A cysteine sits in a loop beside a stretch of helices on the target, the BTB/POZ domain-containing protein At1g01640 from Arabidopsis thaliana. Around it, a nanobody meets a mixture of hydrophobic and charged side chains.

Target sequence: MTEAEQKAAFLGGLVVSFKEQMHTDVLVKPGEEAPPIPTHKAVLAARSKVFRNMLDSDECKTSPEESITLPDLSHDELKSLLEFLYSGNLKAPYNQYRSLYLAADKYDISYLQDVCRNHFIASLSSRNVLDILELASIPCDTILKDAAINHIVKHMEEVVVPMKYETFVQRNPDLSVEITRAYLRETKAKAKDHGAPLNGNTRPRIW

Starting nanobody: QVQLVESGGALVQPGGSLRLSCAASGFTFSDYAMRWYRQAPGKEREWVAGISSSGSTISYEDSVKGRFTISRDDARNTVYLQMNSLKPEDTAVYYCAAKSYFGRPDYWGQGTQVTVSS

Co-folded model of the target and the binder:
């Protein structure tokens, strides 16, 4: 067994303590009627300043079973979040990534947000880019926003011709202005490069 | 009843400073990301700055980076926009907005006028 494998097995003991509910000291409740999930305060506090503050609050300390509630997560989403806090590996189904991305920002779990953001960037397509841009606007995530806008500018006709874009503009007039301005900046940048004083150069036609 | 009330808009000379405030009531302020937008006469409303509900993620529109600072005080249910090195092109009505994470309604303020002129 390599040193890296030995370190992974050593750290994996914390994941086992979660899955087998060994010496848990707090309950975490989802937003739906479902069983609370026994968890360790030390792990919650180590991974999130927001959870640390919730654990220190009078509401948690005065509850009969010492609990905190994450009201916007389903039971399955909560379980995925909590497992991530122990393991650092997100094993959630992709349909949970929107909720986990938003929860990561709300609860200040920057690594979870990075994992979800990288998934959304890797999955960008002309079909989903408007939804991803709207998503990025909620936490003011300029990394994801810029990636989405760059995809839109590169695929402008595919994105803006369908009726989905009209609905998007009605919901997001400010984002539609940003898209248009980004497209114009790209067009002006290409015009400057093309207008450079080069003798005999012609740009090939590309469709 | 939900309210967002901006204040601090004024007439100021170029190079001057202003601090805008937006006092929130009627919703759980700590659950919302907060933003500032502005709208100049005859122009579309544009995003200026944003701050996440935890306060850990902050972002700015390019033309205001280094000059404007967004912050929040959850104890006072208030978001701020500190505006330094003001330019005539910063003249606009400034709006704060509360953006929900999980499908609850977004909220908008009524705006406060900022005028940068000699």
């Amino acid at each position: 067994m390599t040193e890296a494998e030995q370190k992974a097995a050593f750290l994996g003991g914390l994941v086992v303590s979660f899955k087998e509910q060994m010496h848990t000291d707090v309950l975490v409740k989802p937003g739906e009627e479902a069983p609370p999930i026994p968890t360790h305060k030390a792990v919650l506090a180590a991974r999130s300043k927001v959870f640390r503050n919730m654990l220190d609050s009078d509401e948690c300390k005065t509850s009969p079973e010492e609990s905190i509630t994450l009201p916007d997560l389903s039971h399955d989403e909560l379980k995925s979040l909590l497992e991530f806090l122990y393991s650092g590996n997100l094993k959630a189904p992709y349909n949970q990534y929107r909720s986990l991305y938003l929860a990561a920002d709300k609860y200040d779990i920057s690594y979870l947000q990075d994992v979800c953001r990288n998934h959304f960037i890797a999955s960008l397509s002309s079909r989903n880019v408007l939804d991803i841009l709207e998503l990025a606007s909620i936490p003011c995530d300029t990394i994801l926003k810029d990636a989405a806008i760059n995809h839109i500018v590169k695929h402008m006709e595919e994105v803006v011709v369908p009726m989905k874009y009209e609905t998007f503009v009605q919901r997001n007039p400010d984002l539609s202005v940003e898209i248009t301005r980004a497209y114009l900046r790209e067009t002006k940048a290409k015009a400057k490069d093309h207008g450079a004083p080069l003798n005999g150069n012609t740009r090939p036609r590309i469709w | 009843q939900v309210q967002l009330v901006e204040s601090g808009g004024a007439l100021v000379q170029p190079g001057g400073s202003l601090r805008l405030s937006c006092a929130a009531s009627g919703f759980t302020f700590s659950d919302y990301a907060m933003r500032w937008y502005r709208q100049a006469p005859g122009k579309e409303r544009e995003w200026v700055a944003g701050i996440s509900s935890s306060g850990s993620t902050i972002s700015y529109e390019d033309s205001v980076k280094g000059r404007f600072t967004i912050s929040r005080d959850d104890a006072r249910n208030t978001v701020y926009l500190q505006m330094n090195s003001l330019k005539p092109e910063d003249t606009a009505v400034y709006y704060c907005a509360a953006k929900s994470y999980f499908g609850r309604p977004d909220y908008w303020g009524q705006g406060t006028q900022v005028t940068v002129s000699s």

Every structure and outcome here comes from a computer model, and none from an experiment. Numbering runs sequentially along each chain rather than by an antibody scheme, and residues are the binder's unless marked as the target's. Each variant is built on and compared with the working design, the best so far.

## Tyrosines in CDR3

F102 rests against target D72, S99, L102 and A103, while P105 makes no lasting contact. What happens with F102Y and P105Y?

The variant is more likely to bind, by the model, and becomes the working design. Y102 keeps most of the packing and hydrogen-bonds to the backbone of target S99 and A103. Y105 stays clear of the target but might shape the loop, so either edit could be responsible.

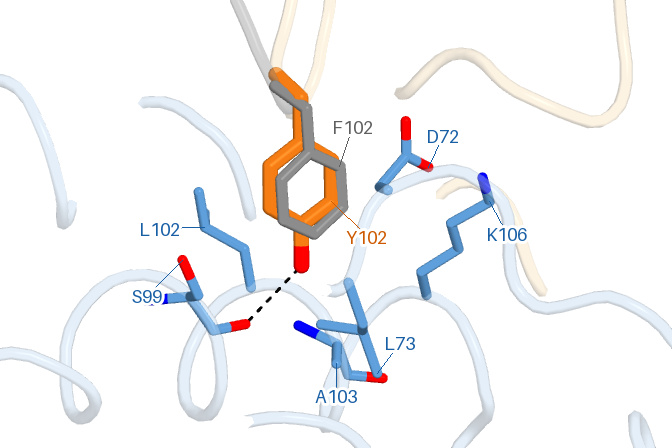
F102Y beside target D72, S99, L102 and A103, with the old side chain gray, the new one orange and target residues blue. In every panel, a dashed line is a polar contact in that particular model; the discussion ignores those that don't recur across predictions.

## An edit in each loop

A33 grazes target I138, S56 hydrogen-bonds to target D108, and Y102 has its backbone bonds. How do A33S, S56N and Y102F fare together?

Predicted binding is about the same, so the working design stands. S33 bonds to the backbone of target I138, N56 adds packing against target D108, and F102 gives up tyrosine's hydrogen bonds. Gains and losses may cancel, or all may be small.

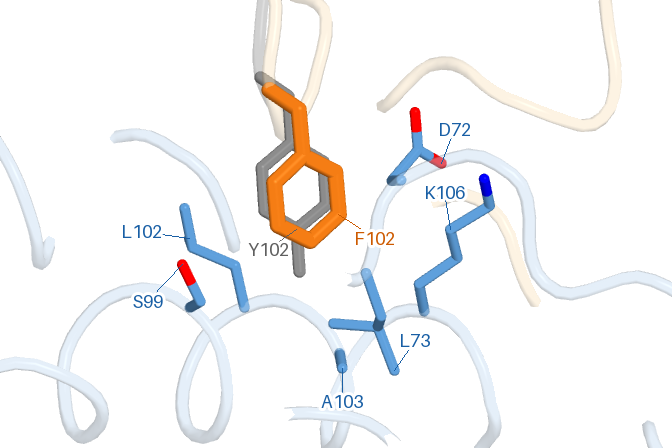
Y102F among target D72, S99, L102 and A103.

## Glycine at 33

What if A33G removes the methyl group near target I138, while Y102F removes the hydroxyl near target S99 and A103?

The pair is expected to hurt, though with some doubt, and is dropped. G33 makes no steady contact, and F102 packs as before. Since the previous variant tolerates F102, glycine's flexibility or missing side chain is the likelier cause.

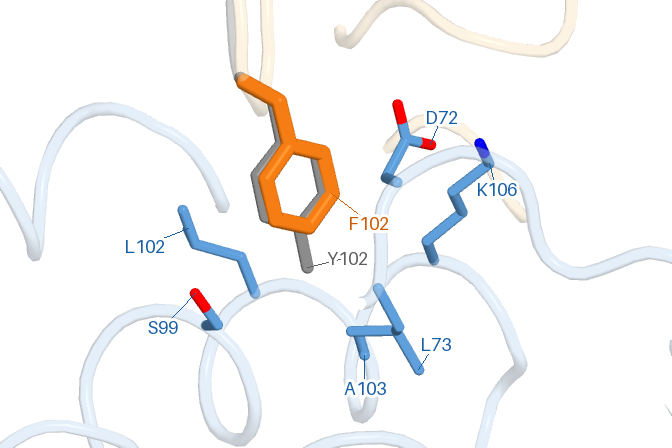
Y102F with target S99, L102, A103 and K106.

## A pair of arginines

T57 hydrogen-bonds to target D105, and the Y102 ring lies on target D72, S99 and L102. What do T57R and Y102R do?

By the model, they make binding less likely, and neither is kept. Yet R57 forms a salt bridge with target D108 and hydrogen bonds with target S110 and Q113, while R102 pairs with target D72. Salt bridges compete with water, and these may not repay the lost aromatic packing.

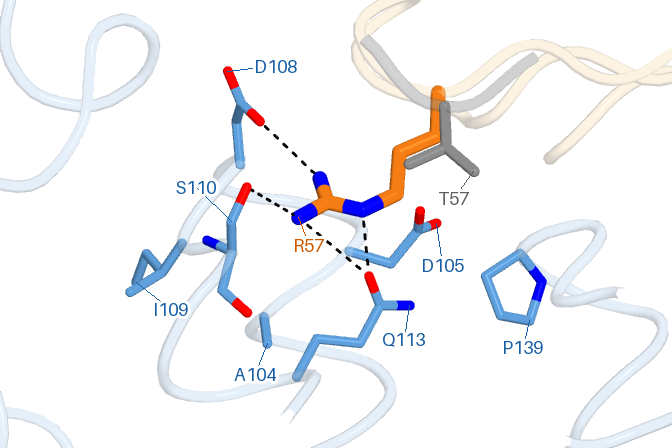
T57R near target D105, D108, S110 and Q113.

## Tryptophan at 102

Y102 both packs into that patch and bonds to the backbone of target S99 and A103. What does Y102W alone change?

It is expected neither to help nor to hurt, so tyrosine stays. W102 loses the hydrogen bonds but lies against target D72, L102, A103 and K106. The patch seems to accept different aromatic rings.

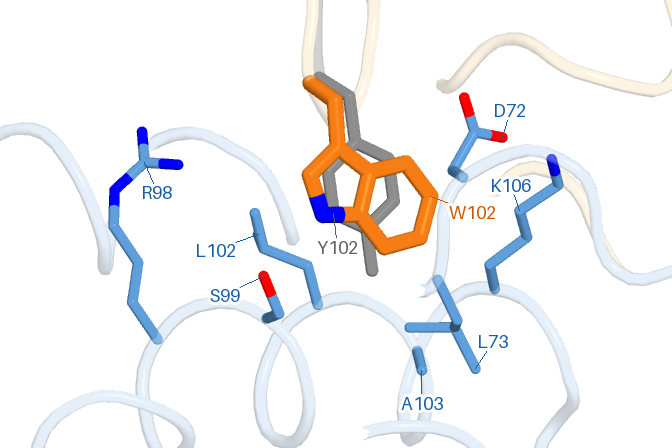
Y102W among target D72, L102, A103 and K106.

## Aspartate at 100

S100 only brushes target I138, and Y102 still holds the target backbone. Where do S100D and Y102F lead?

Together they are expected to help, and both are carried forward. F102 resumes its original packing, while D100 sits near target D72, a like charge that should repel it. These contacts do not explain the gain.

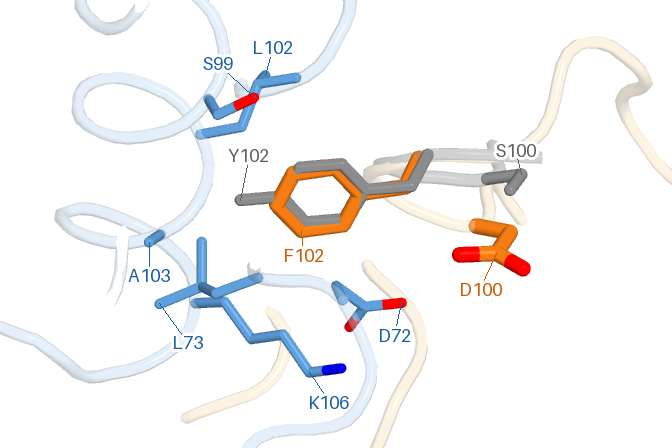
Y102F and S100D with target D72, S99, L102 and A103.

## Valines at 35 and 59

R35 bonds to the backbone of target S137 and I138 and leans on the target cysteine, C140, whose backbone bonds to binder S59. What follows from R35V and S59V?

The variant is far less likely to bind, by the model, and is discarded. It cannot be placed reliably on the target, so there are no new contacts to read. Branched, nonpolar valine may fit poorly at either position or both.

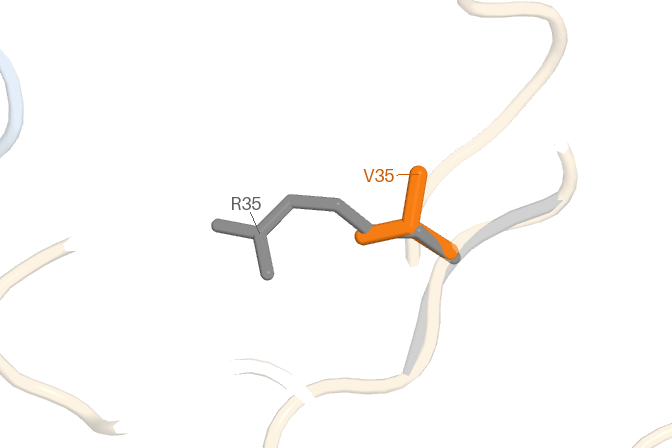
R35V, with the old binder laid onto the new pose and no target residue near enough to draw.

## Serines and a phenylalanine

A33 skims target I138, D100 lies near target D72, and Y105 has no regular partner. What about A33S, D100S and Y105F?

The modelled chance of binding hardly moves, and the working design stays. S33 bonds to the backbone of target I138 and the like-charge pairing disappears, but R35 and S59 lose their bonds to target I138 and C140, respectively. This may be an even trade.

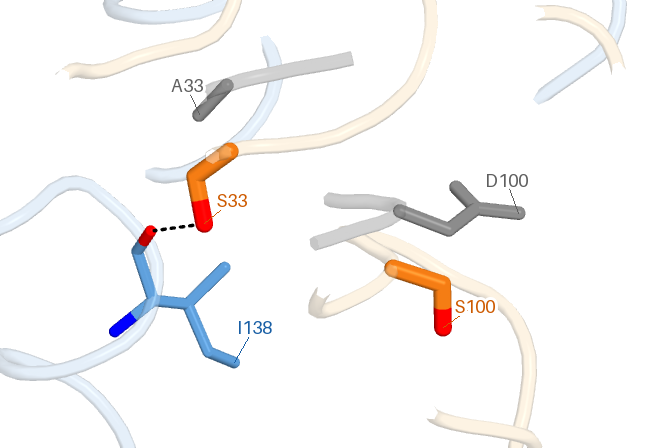
A33S and D100S beside target I138.

## Asparagine at 56

S56 hydrogen-bonds to target D108. What does S56N do by itself?

No real change is predicted, and serine stays. N56 keeps the bond and adds packing there, while T57 loses its bond to target D105. Either small polar side chain appears to serve.

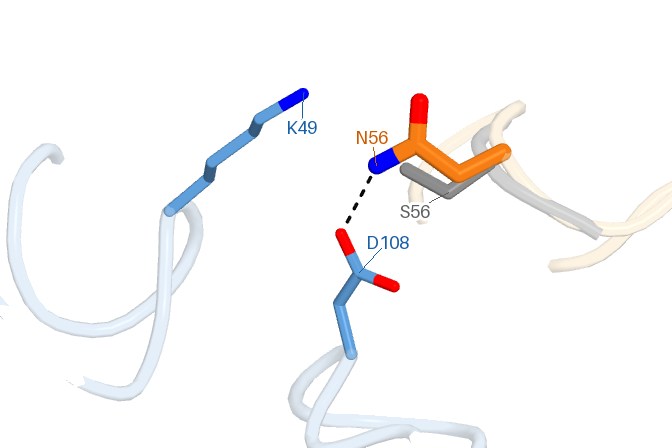
S56N near target K49 and D108.

## Asparagine and proline in CDR2

S52 lightly touches target D105, S53 bonds to the backbone of target K106, and D100 remains near target D72. How do S52N, S53P and D100S turn out?

They are expected to hurt and are set aside. N52 gains hydrogen bonds to target D105, but P53 cannot replace serine's bond, and T57 and S59 lose theirs too. Proline's rigid backbone or asparagine's extra bulk may shift the loop.

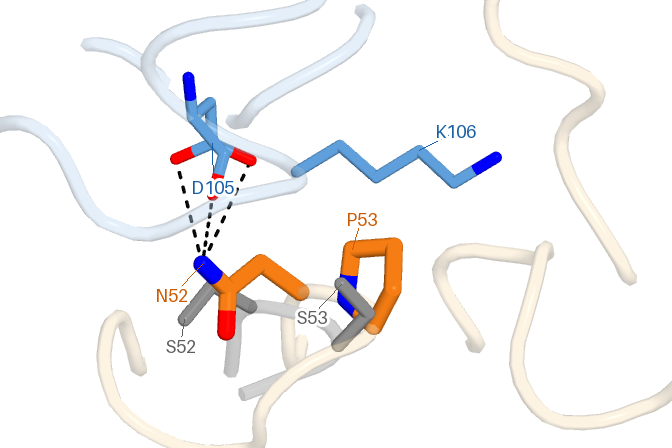
S52N and S53P beside target D105 and K106.

## The acids at 31 and 100

D31 lies against target K106, and D100 is close to target D72. What comes of D31E with D100S?

Binding becomes more likely, by the model, and both edits enter the working design. E31 still rests on target K106, and S100 again brushes target I138. Relief of repulsion is a tempting explanation, but other variants with D100S show no gain, so the cause remains uncertain.

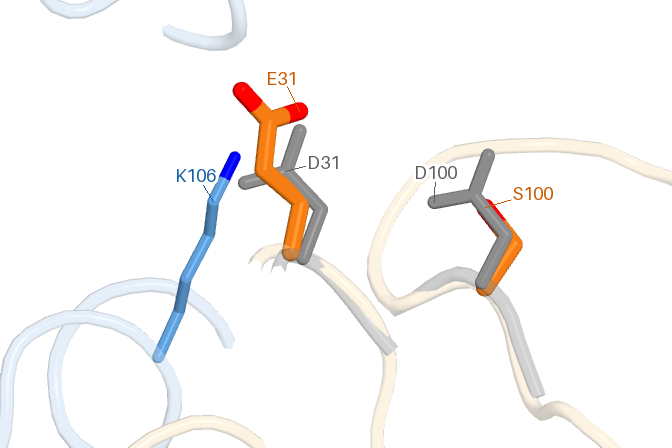
D31E and D100S, shown with target K106.

## Rings in CDR2

S52 just reaches target D105, and S59 bonds to the backbone of target C140. What happens with S52H and S59Y?

The edits are expected to hurt badly and are dropped. No dependable arrangement of the complex emerges. Rings may crowd a region where serines fit, and both variants that replace S59 fare this way, although neither isolates it.

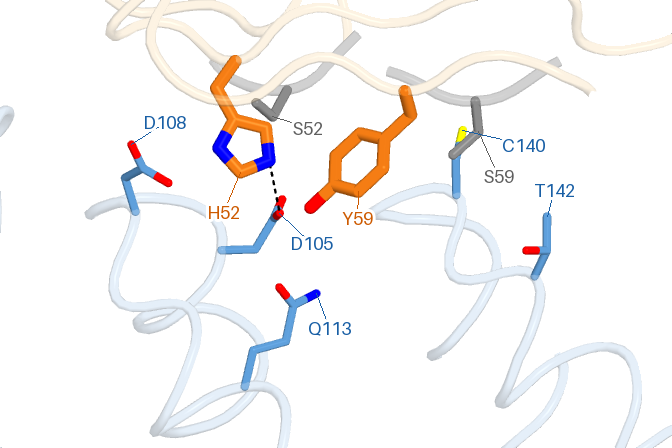
S52H and S59Y with target D105, D108, C140 and T142.

## Aspartate and valine in CDR1

E31 rests on target K106, and A33 grazes target I138. What is the effect of E31D and A33V?

This variant is slightly more likely to bind, by the model, and takes over as the working design. D31 and V33 touch those same partners only lightly. Valine may suit the nonpolar target I138, but the contacts show no clear cause.

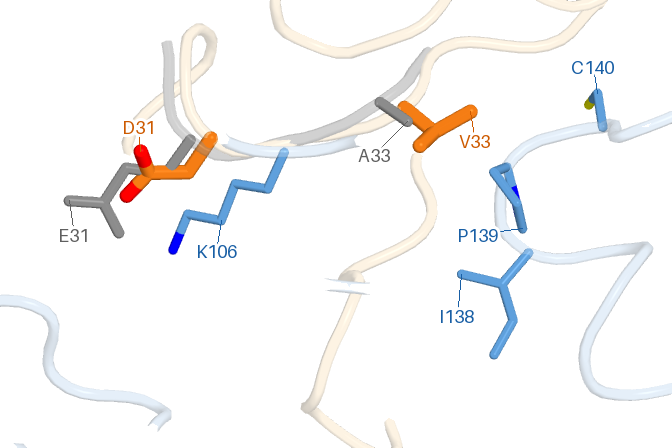
E31D and A33V near target K106, I138 and C140.

## Lysine at 104, with other edits

V33 brushes target I138, while R104 and Y105 have no lasting target partners. How do V33S, R104K and Y105F compare?

The model makes this variant less likely to bind, so it is left behind. S33 bonds to the backbone of target I138, and Y101 gains packing on that residue. The added contacts do not explain the loss, which might reflect the missing valine or changes within CDR3.

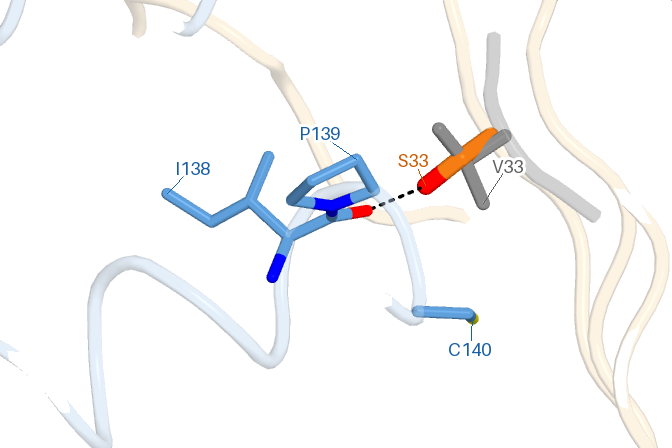
V33S beside target I138, P139 and C140.

## Threonine at 100, with other edits

V33 and S100 both skim target I138, and Y105 stays off the target. What if V33S and Y105F come with S100T?

This combination is expected to hurt greatly and is not kept. S33 makes its backbone bond and T100 still skims target I138, but Y101 loses its packing on target L102, and T57 its bond to target D105. The steeper fall than with R104K suggests that branched threonine disturbs neighbouring Y101.

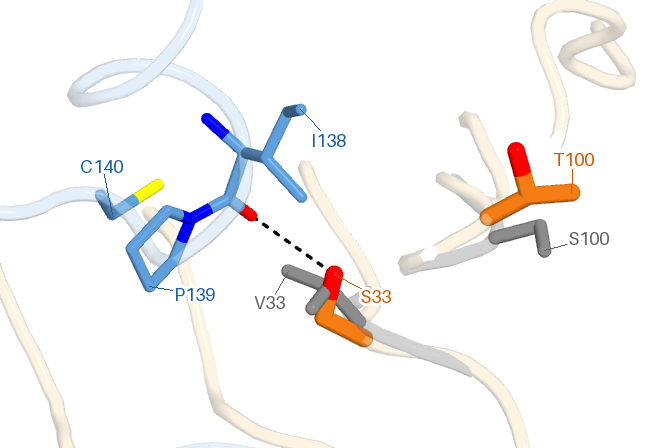
V33S and S100T near target I138, P139 and C140.

## The end of CDR3

G103, R104 and Y105 all lack steady contact with the target. What do G103E, R104G and Y105F bring?

Binding is less likely, by the model, and the working design holds. The new residues find no partners either, although D31 gains contact with target K106 and D62 with target R205. Moving a glycine may alter how CDR3 bends and presents its rings.

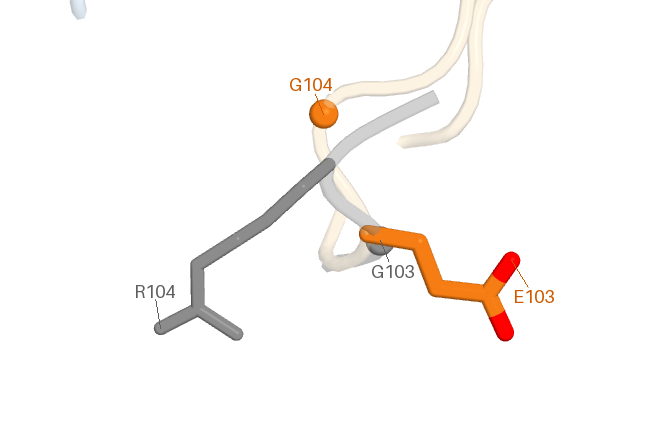
G103E and R104G, with no target residue close enough to draw.

## Serine at 35

R35 bonds to the backbone of target S137 and I138 and lies against target C140. What does R35S do alone?

It is expected to help, and it is kept. S35 scarcely reaches target C140, but W47 gains packing on target T142, and K99 trades contact with target I138 for a bond to the backbone of target S137. T57 loses its bond to target D105. Removing a long, charged side chain may let its neighbours settle against the target loop.

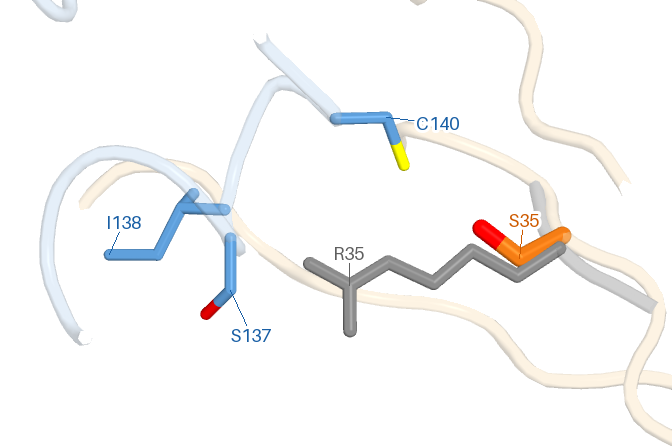
R35S beside target S137, I138 and C140.

## What this target wants

That variant is the best overall. It differs from the start by A33V, R35S and P105Y, and it is far more likely to bind, by the model, with a confidently predicted interface.

Final nanobody: QVQLVESGGALVQPGGSLRLSCAASGFTFSDYVMSWYRQAPGKEREWVAGISSSGSTISYEDSVKGRFTISRDDARNTVYLQMNSLKPEDTAVYYCAAKSYFGRYDYWGQGTQVTVSS

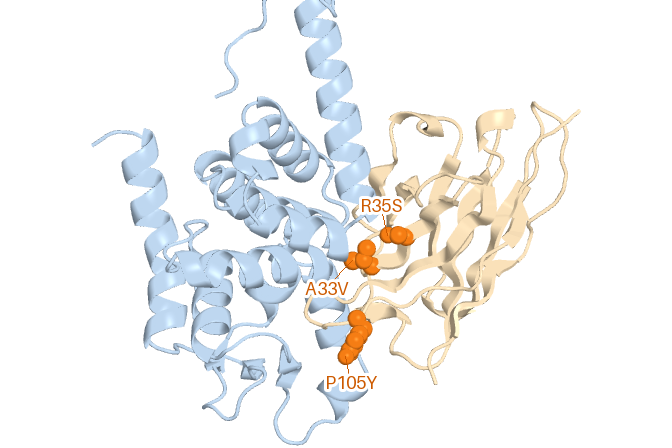
The whole final complex, with the target pale blue, the binder pale orange and side chains that differ from the start as orange spheres.

The predictions favor aromatic rings in CDR3 against the target's helical face. Y101 covers target L102, D105 and K106 and hydrogen-bonds to that aspartate, while F102 lies on target D72, S99, L102 and A103. Tyrosine and tryptophan also serve at binder position 102.

In CDR2 they favor small polar side chains: S53 bonds to the backbone of target K106, S56 to target K49 and D108, and S59 to the backbone of target C140. Near that cysteine they prefer serine to arginine at 35 and, more tentatively, valine at 33. The framework adds packing, with W47 on target C140 and T142 and E44 on target V177.

The warnings are less certain because they come from combined edits. The predictions disfavor larger residues at 52 and 59, proline at 53, threonine at 100, arginines at 57 and 102, a rearranged end of CDR3 and probably glycine at 33. An extra hydrogen bond or salt bridge does not by itself improve predicted binding here.